The binder covered a short helix and its flanking loops on a Tox-PAAR-like domain-containing protein from Candidatus Paracaedibacteraceae. This largely nonpolar surface was rich in proline, alanine and glycine. All structures and binding effects described here were computed, not measured.

Target sequence: MAQLLVNNAIMMCSFGSAPCNLVVLDPTVQGGNNPMANIMDYVFPTNISGFKMCTSPGNPSVAAKFGAPSPCSPVISAPWAPGIPDVLVRNMPAVDNTCMLNCGFGGVINVNFAGQVNDMAT

Starting antibody Fv: VH: QVQLLQGGAGLLKPSETLSLTCAVYGGSLKGVYISWIRQPPGKGLEWIGEINDKGDTNYNPSLESRISISVDTSKNQVFLRVRFVTAADTAVYFCSGVVLDLRTGRVARIWGQGTMVTVSS VL: DIVMTQSPLSLPVTPGEPASISCRSSQSLLDEYGYTLLVWYLQKPGQAPHLLIYLVSRRASGVPGRFSGSGSGTDFTLKISRVEVEDVGVYYCMQATPESQTFGQGTKLEIK

Predicted structure:
Amino acid sequence: MAQLLVNNAIMMCSFGSAPCNLVVLDPTVQGGNNPMANIMDYVFPTNISGFKMCTSPGNPSVAAKFGAPSPCSPVISAPWAPGIPDVLVRNMPAVDNTCMLNCGFGGVINVNFAGQVNDMAT
Amino acid sequence: QVQLLQGGAGLLKPSETLSLTCAVYGGSLKGVYISWIRQPPGKGLEWIGEINDKGDTNYNPSLESRISISVDTSKNQVFLRVRFVTAADTAVYFCSGVVLDLRTGRVARIWGQGTMVTVSS
Amino acid sequence: DIVMTQSPLSLPVTPGEPASISCRSSQSLLDEYGYTLLVWYLQKPGQAPHLLIYLVSRRASGVPGRFSGSGSGTDFTLKISRVEVEDVGVYYCMQATPESQTFGQGTKLEIK
């Protein structure tokens, strides 16, 4: 059973130093009294503010510091995948806690907590 | 094997603008910071500044008012301009990049061939 | 501005003997995340500098095991366990903050 993502879902990047809360601004569709996310809620910095420090070897700022951490400024050019195509939020597939994002610097963004426990997908 | 090839004129008069180019071969500028570093004859190294493929720059504070570094990613080129040159700007100018060598997992620094710039009175 | 001071400025050595070069910064190079961005270069005669050591003690790609780096805070050392003739040149330490980089004045290593 997978949990649907809402505002304040907790995410983590594989190269990040700290988790990040998902920001979903449009309250039109809600789960557990929080705005529900769709696959298009992946924009830096609007939806995703960053994971504090980055250690990715594919990050040019990390390379410039000889491999030391650099502030996270993620490059996310594709929506959450795979999404839930039969559950629509604002006319786009919903997102659950098994979905992922890829950062252009090689990081994988996973969900640690969906922000709610009541709304599930199968 | 990424290589850096420098271009630009090396003989200037005082007050002129120094213009140098750094072309990247065997790879792209994506994910690379390019630095400019100079060395007056018989002297030590001085960092001038750096730029990434997004155009973000950092400059040596002592030179910041006179320098600009720019990038053209479609041509894989980085540019250095130094305005109002004096005899103190006479040096070998290097462009350089810090990269991760994926075969070893260790950092490497690559350098252009250097350009001798002479500012004659 | 962080000032990097090397000693000695000239280091004559006999091949096969060890060598040690000191670098001191005007302020601690330890950042808030526990990293120290201290770097060593060798500039052989007529060449651009090449990277030897980064993050105080990590050898760069292709650097022989006879080179080692150590230190913390403001005091750093480059050691060559057995000097070879090809090690001749000028050694520079460098600090690298996010905003700027500063080189030491250099140490010329030469064969006696």
């Amino acid at each position: 059973m997978a949990q649907l993502l809402v505002n304040n879902a907790i995410m983590m990047c594989s190269f990040g130093s700290a988790p990040c809360n998902l920001v979903v601004l449009d309250p039109t569709v809600q789960g557990g009294n929080n705005p529900m996310a769709n696959i298009m809620d992946y924009v830096f910095p609007t939806n995703i503010s960053g994971f504090k420090m980055c250690t990715s070897p594919g990050n040019p700022s990390v390379a410039a510091k000889f491999g030391a951490p650099s502030p996270c400024s993620p490059v996310i050019s594709a929506p959450w995948a795979p999404g839930i195509p039969d559950v629509l939020v604002r006319n786009m597939p919903a997102v659950d806690n098994t979905c992922m994002l890829n950062c252009g610097f090689g990081g994988v963004i996973n969900v640690n907590f969906a922000g709610q426990v009541n709304d599930m997908a199968t | 094997q990424v290589q850096l090839l420098q271009g630009g004129a090396g003989l200037l008069k005082p007050s002129e603008t120094l213009s140098l180019t750094c072309a990247v071969y065997g790879g792209s500028l994506k994910g690379v910071y390019i630095s400019w570093i100079r060395q007056p004859p018989g002297k030590g190294l001085e960092w001038i500044g750096e730029i990434n493929d997004k155009g973000d720059t950092n400059y040596n504070p002592s030179l910041e008012s006179r320098i600009s570094i720019s990038v053209d990613t479609s041509k894989n080129q980085v540019f250095l301009r130094v305005r109002f040159v004096t005899a103190a700007d006479t040096a070998v100018y290097f462009c350089s990049g810090v990269v991760l060598d994926l075969r070893t997992g260790r950092v490497a620094r690559i350098w252009g061939q250097g350009t001798m710039v002479t500012v004659s009175s | 501005d962080i000032v990097m001071t090397q000693s000695p400025l000239s280091l004559p050595v006999t091949p096969g003997e060890p060598a040690s070069i000191s670098c001191r910064s005007s302020q601690s190079l330890l950042d808030e995340y526990g990293y120290t961005l201290l770097v060593w270069y060798l500039q052989k005669p007529g060449q651009a500098p090449h990277l030897l050591i980064y993050l105080v003690s990590r050898r760069a790609s292709g650097v022989p095991g006879r080179f080692s780096g150590s230190g913390s805070g403001t005091d750093f050392t480059l050691k060559i366990s057995r000097v070879e003739v090809e090690d001749v040149g000028v050694y520079y330490c460098m600090q690298a903050t996010p905003e700027s980089q500063t080189f030491g004045q250099g140490t010329k290593l030469e064969i006696k």

Numbering is sequential along each chain. Binder residues carry a VH or VL label, and unlabelled residues belong to the target. Initially, target F66 sat among VH V98 and VL V39, L51, Y54, M94 and A96, while other binder residues met target M53, P57, A64, A68 and P69. Each candidate was made from the baseline, the best design so far, and compared with it. Its mutations were carried forward only if it became the baseline.

## Candidate 1

With V to M at VH position 98, R to L at VH 109 and L to Y at VL 55, the binder was predicted to be a looser partner. All three original residues had touched F66, the latter two only marginally. No reliable pose emerged to show which mutation mattered.

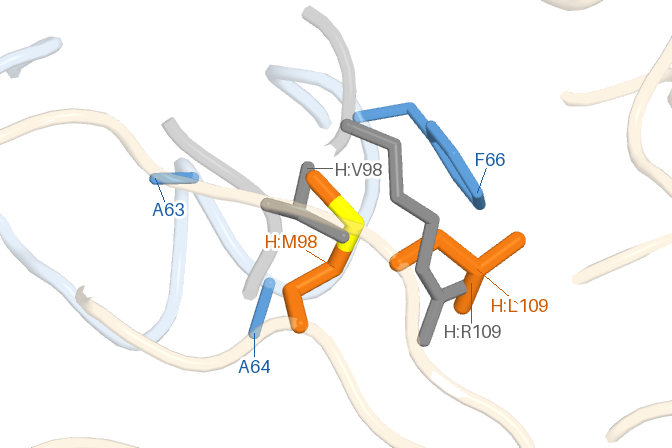
VH 98 V to M and VH 109 R to L beside A63, A64 and F66, with old side chains gray, new ones orange and target residues blue. Only one of the repeated predictions is pictured each time, with dashes for its possible hydrogen bonds; the discussion ignores those that don't recur across predictions.

## Candidate 2

Once Y to H at VL position 33 and Q to R at VL 101 were made, the modelled grip was far tighter. VL 33 moved from M53 to P69, and VL R101 brushed A64 and F66, perhaps through its longer reach. VH V98 traded F66 for P60, while VH V107 gained G58 and P60. The pair entered the baseline together.

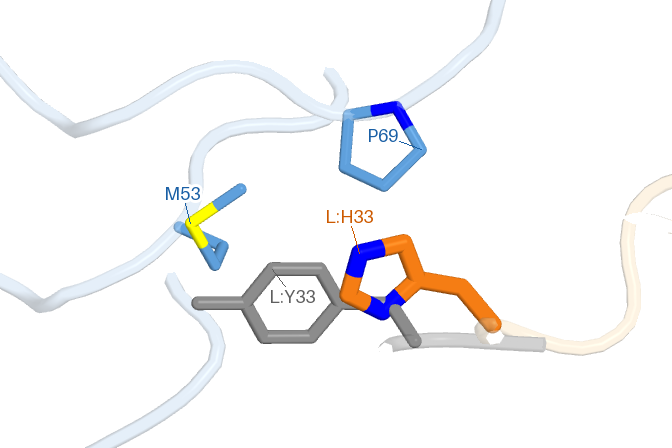
VL 33 Y to H beside M53 and P69.

## Candidate 3

After G to I at VH position 31 and V to F at VL 39, predicted affinity was much lower. VH 31 lost its faint contact with P60 and S61. VL F39 reached beyond F66 to G67 and A68, but the pose shifted and VL L51 left F66, suggesting that the added ring crowded the pocket.

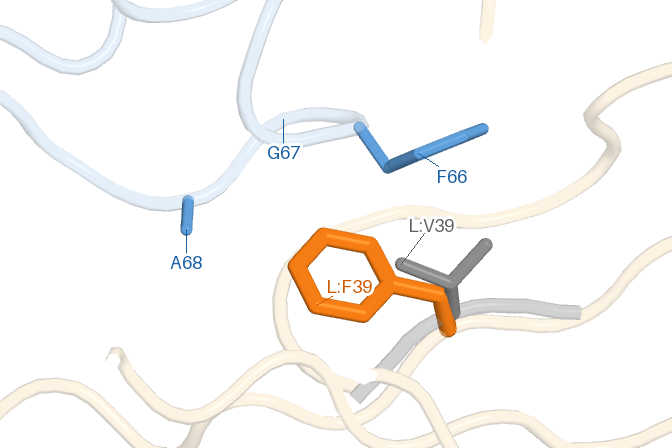
VL 39 V to F beside F66, G67 and A68, with the old binder laid onto the new pose.

## Candidate 4

L to T at VL position 55 and R to M at VL 101 sent computed binding sharply down. The leucine had rested against G67, and the arginine had grazed A64 and F66. The candidate could not be placed reliably, leaving the cause unresolved.

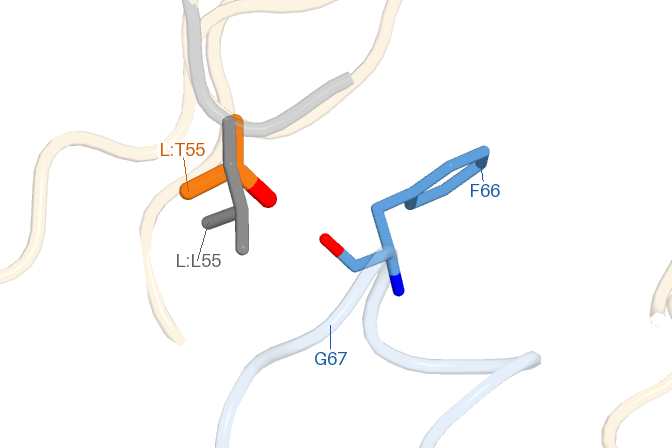
VL 55 L to T beside F66 and G67, laid onto the earlier pose.

## Candidate 5

The candidate with V to M at VH position 98, L to K at VH 100 and V to I at VL 39 lost much predicted affinity. VH V98 had covered P60, A63 and A64, VH L100 had met P60, and VL V39 had met F66. Extra bulk and charge may have suited these nonpolar contacts poorly, though no dependable pose was available.

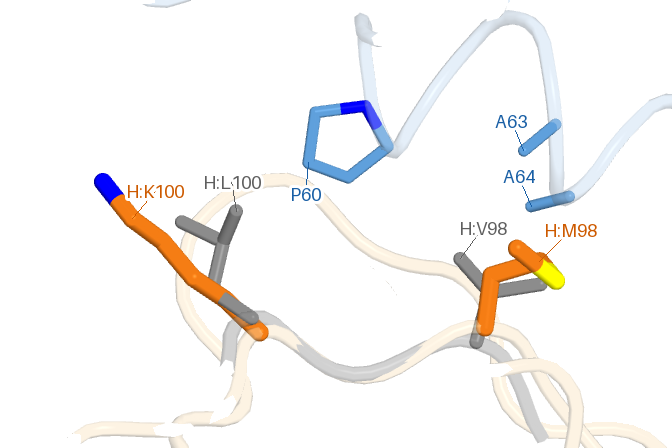
VH 98 V to M and VH 100 L to K beside P60, A63 and A64.

## Candidate 6

Taken together, L to Y at VH position 29, G to P at VH 31 and Y to L at VH 33 were expected to tighten binding. Neither VH Y29 nor VH P31 contacted the target steadily. VH 33 went from S61 and A64 to A63 and A64, a plausible match of leucine to methyl groups. In the shifted pose, VH V32 gained G58, VH N52 gained P60 and VH V107 traded G58 for P57, while VH V98 left P60 and A64. This candidate became the baseline.

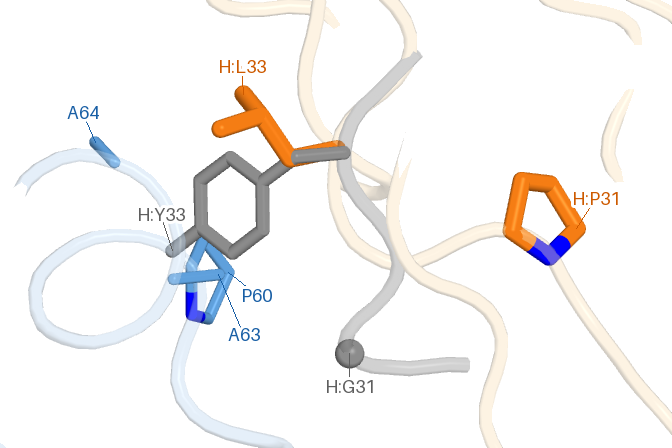
VH 33 Y to L and VH 31 G to P beside P60, A63 and A64, with the old binder laid onto the new pose.

## Candidate 7

Engineering in L to V at VH position 100, L to F at VL 37 and L to G at VL 55 gave a looser predicted partner. VH 100 moved from the fringe of G104 and F105 to P60. VL 37 left K65 for A68, which VL 55 gave up along with its side chain. The shifted pose also lost VH contacts at G58, A63 and P60, which new ones apparently did not offset.

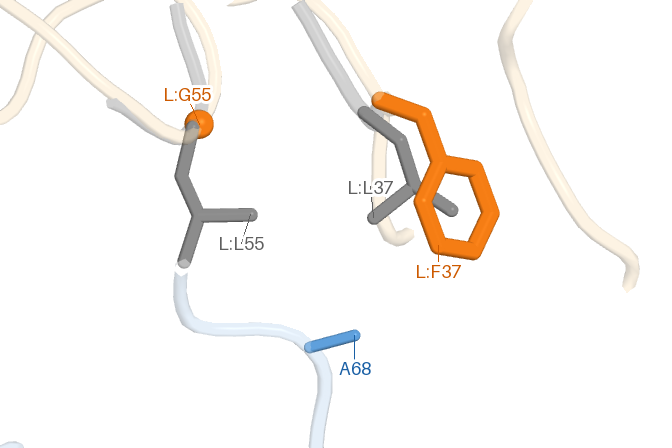
VL 55 L to G and VL 37 L to F beside A68, with the old binder laid onto the new pose.

## Candidate 8

Once L to W at VH position 33 and R to Y at VH 109 were made, the modelled grip was far looser. VH Y109 preserved the arginine's F66 contact and hydrogen bond to the A63 backbone. VH W33 kept A64 but lost A63, and other VH contacts with P57, G58 and P60 disappeared, possibly because the rings hindered close seating.

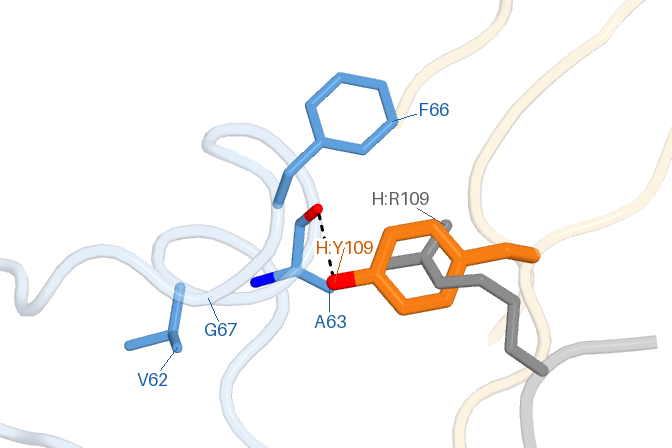
VH 109 R to Y beside V62, A63, F66 and G67.

## Candidate 9

After N to R at VH position 52, D to S at VH 53 and L to S at VH 100, predicted affinity was higher. VH R52 kept P60 and added a hydrogen bond to S61, a plausible contributor that was not tested alone. VH 53 still skimmed P60. VH 100 gave up its faint contacts, while VH L102 settled against G104. All three mutations joined the baseline.

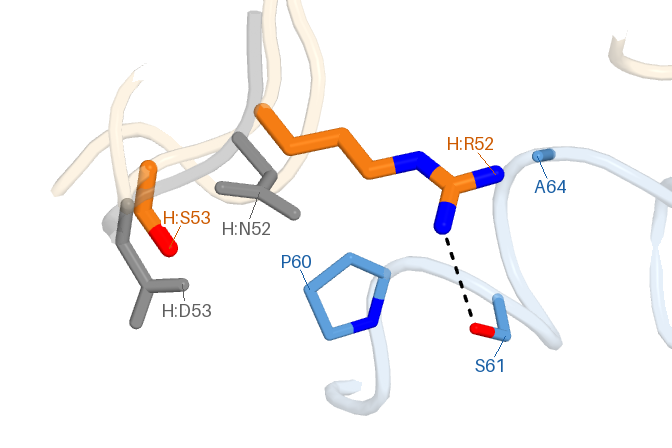
VH 52 N to R and VH 53 D to S beside P60, S61 and A64.

## Candidate 10

V to S at VH position 32, R to K at VH 52 and V to I at VH 107 put computed binding far below the baseline. All three retained their packing, and VH S32 added a hydrogen bond to the P57 backbone. However, the bonds from VH 52 to S61 and VH R109 to A63 vanished, suggesting that these polar anchors mattered more.

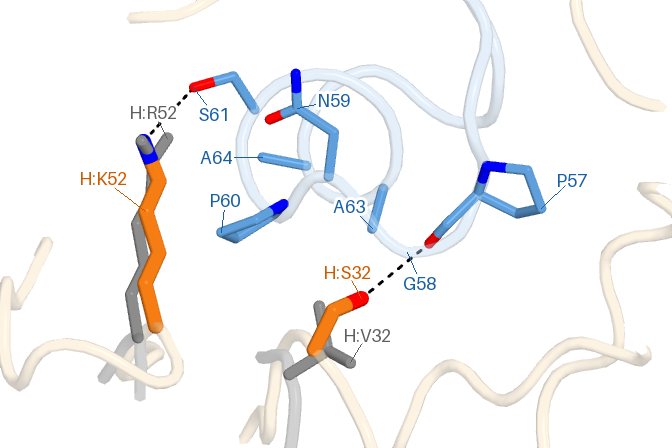
VH 32 V to S and VH 52 R to K beside P57, G58, P60 and S61.

## Candidate 11

The candidate with V to I at VH position 107, R to Y at VH 109 and R to H at VL 101 lost much of its predicted affinity. VH 107 stayed on P57, but VH Y109 left A63 and F66, and VL H101 only grazed A64. Losing both arginines' hydrogen bonds to the helix backbone was a likely cause.

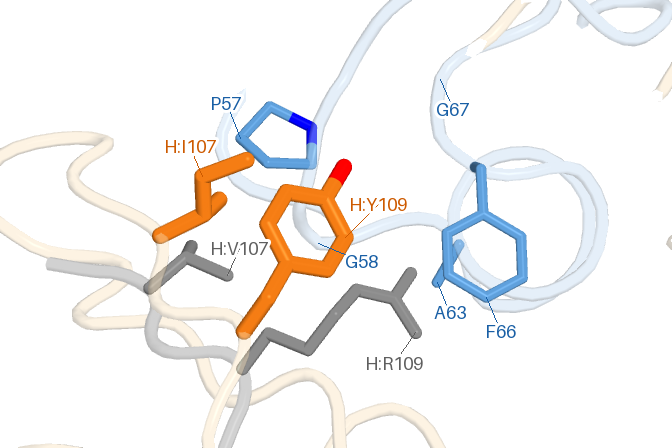
VH 109 R to Y and VH 107 V to I beside P57, A63 and F66.

## Candidate 12

Taken together, R to T at VH position 52, V to L at VH 98 and V to I at VH 107 were expected to weaken binding greatly. The short threonine lost the S61 bond and scarcely reached P60. VH 98 and VH 107 left A63 and P57, respectively, for F66, and VH R109 lost its backbone bond. More packing on F66 apparently could not compensate.

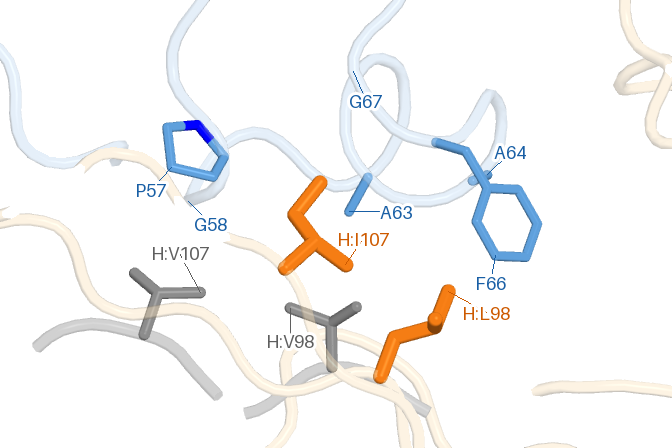
VH 98 V to L and VH 107 V to I beside P57, A63 and F66.

## Candidate 13

With Y to Q at VL position 35, V to L at VL 39 and Y to A at VL 54, the binder was predicted to be a much looser partner. VL Y35 had covered A68 and P69, and the other two had lined the F66 pocket. Removing two rings may have cost packing, but no reliable pose emerged.

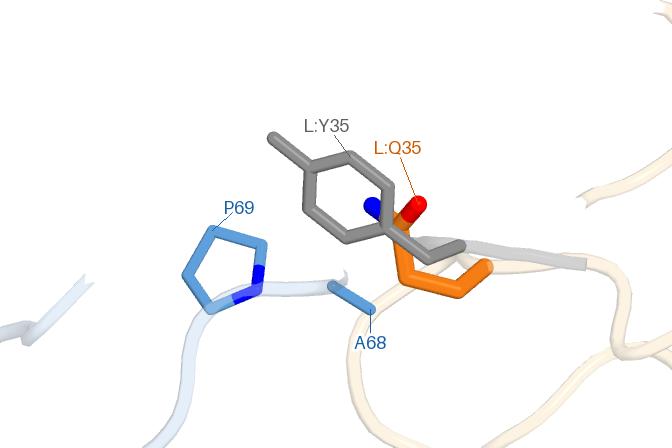
VL 35 Y to Q beside A68 and P69, laid onto the earlier pose.

## Candidate 14

Once L to I at VH position 102 and Y to V at VL 35 were made, the computed grip was far weaker. The leucine had met G104, and the tyrosine A68 and P69. Valine may have been too small to replace the ring, although the pose was too uncertain to tell.

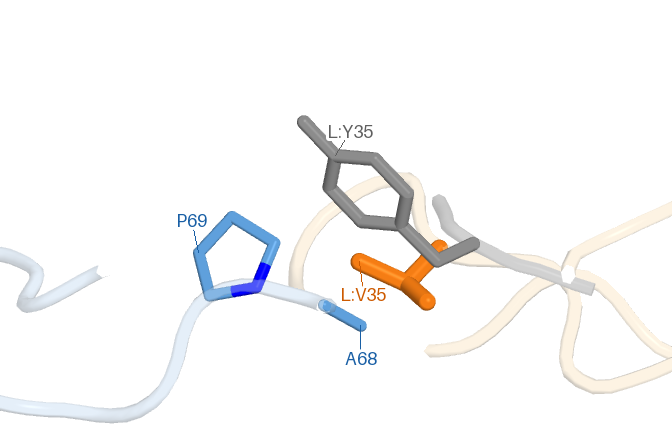
VL 35 Y to V beside A68 and P69.

## Candidate 15

After R to Y at VH position 109, D to K at VL 31 and Y to P at VL 35, predicted affinity was much lower. The mutations removed the arginine bonded to A63 and the ring over A68 and P69. They also turned the salt-bridge partner of K65 positive, possibly causing repulsion. No trustworthy pose was obtained.

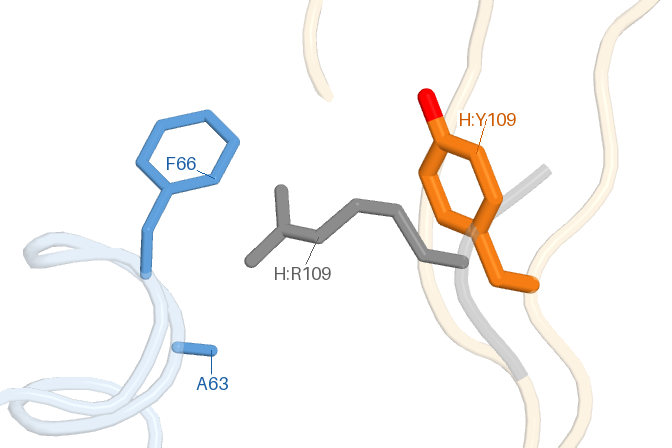
VH 109 R to Y beside A63 and F66, laid onto the earlier pose.

## Candidate 16

L to K at VL position 37 and Y to R at VL 54 drove modelled binding steeply down. VL K37 kept K65 and added A68, while VL R54 kept F66 and bonded to its backbone. Yet the pose shifted, separating VH R52 from P60 and S61, and VH L33 from A63. Added positive charge near K65 may have contributed.

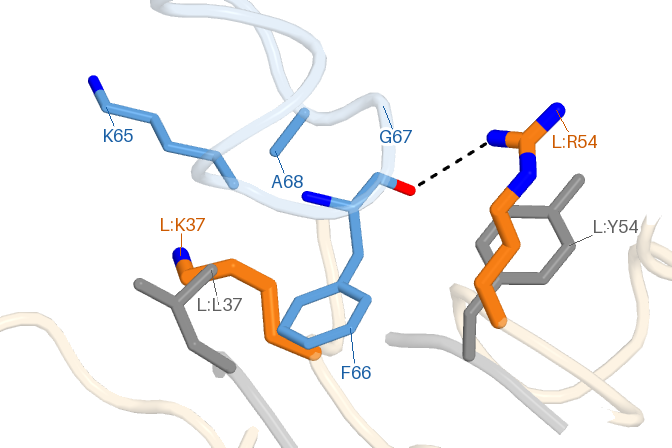
VL 37 L to K and VL 54 Y to R beside K65, F66 and A68.

## Candidate 17

The candidate with S to P at VH position 53, Y to W at VL 35 and L to Q at VL 55 roughly kept its predicted affinity. VH 53 still skimmed P60, and VL W35 covered A68 and P69, suggesting that another aromatic ring could serve. VL 55 traded A68 for a hydrogen bond to the F66 backbone, and VL Y41 gained F66. The baseline was retained.

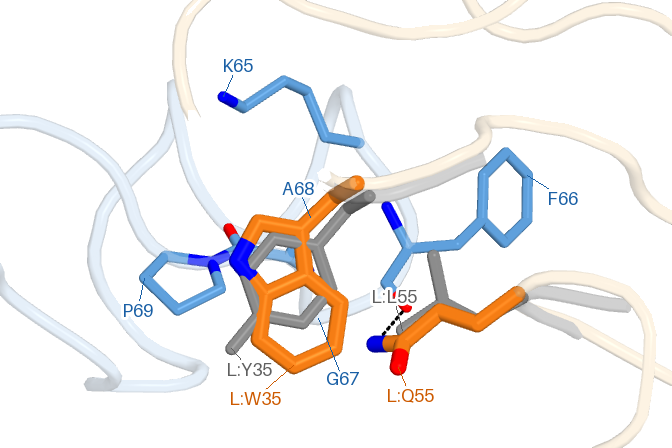
VL 55 L to Q and VL 35 Y to W beside F66, A68 and P69.

## The final design and the target's preferences

Candidate 9, which also carried the mutations of candidates 2 and 6, was best overall. It had a confidently modelled interface and was predicted to bind far better than the start.

Final sequence: VH: QVQLLQGGAGLLKPSETLSLTCAVYGGSYKPVLISWIRQPPGKGLEWIGEIRSKGDTNYNPSLESRISISVDTSKNQVFLRVRFVTAADTAVYFCSGVVSDLRTGRVARIWGQGTMVTVSS VL: DIVMTQSPLSLPVTPGEPASISCRSSQSLLDEHGYTLLVWYLQKPGQAPHLLIYLVSRRASGVPGRFSGSGSGTDFTLKISRVEVEDVGVYYCMQATPESRTFGQGTKLEIK

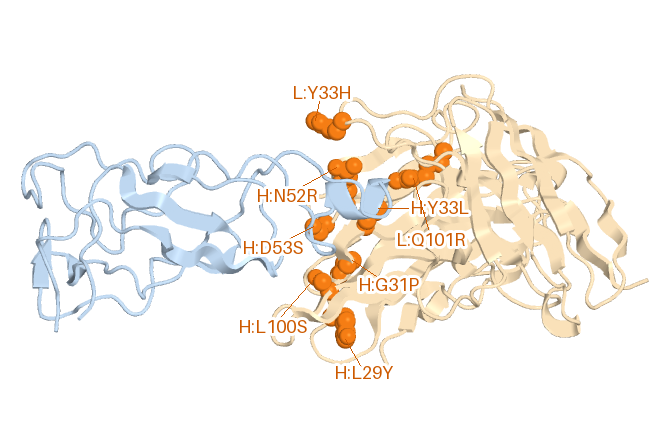
The final complex, with the target pale blue, the binder pale orange and side chains that differ from the start as orange spheres.

The predictions favored a nonpolar pocket for target F66, built from VL V39, L51, Y54, M94 and A96, and an aromatic ring at VL 35 over target A68 and P69. Along the helix they favored arginines, whose long side chains donated hydrogen bonds: VH 52 to S61, VH 109 to the A63 backbone and VL 101 to the A64 backbone. Modest aliphatic side chains at VH 32, 33, 98 and 107 fitted the small residues from P57 to A64, and acidic VL D31 paired with K65.

The predictions disfavored candidates that enlarged the valines at VL 39, VH 98 or VH 107, replaced those arginines, removed the rings at VL 35 or VL 54, or put lysine near K65. Because mutations always came in groups, each positional preference remained an inference.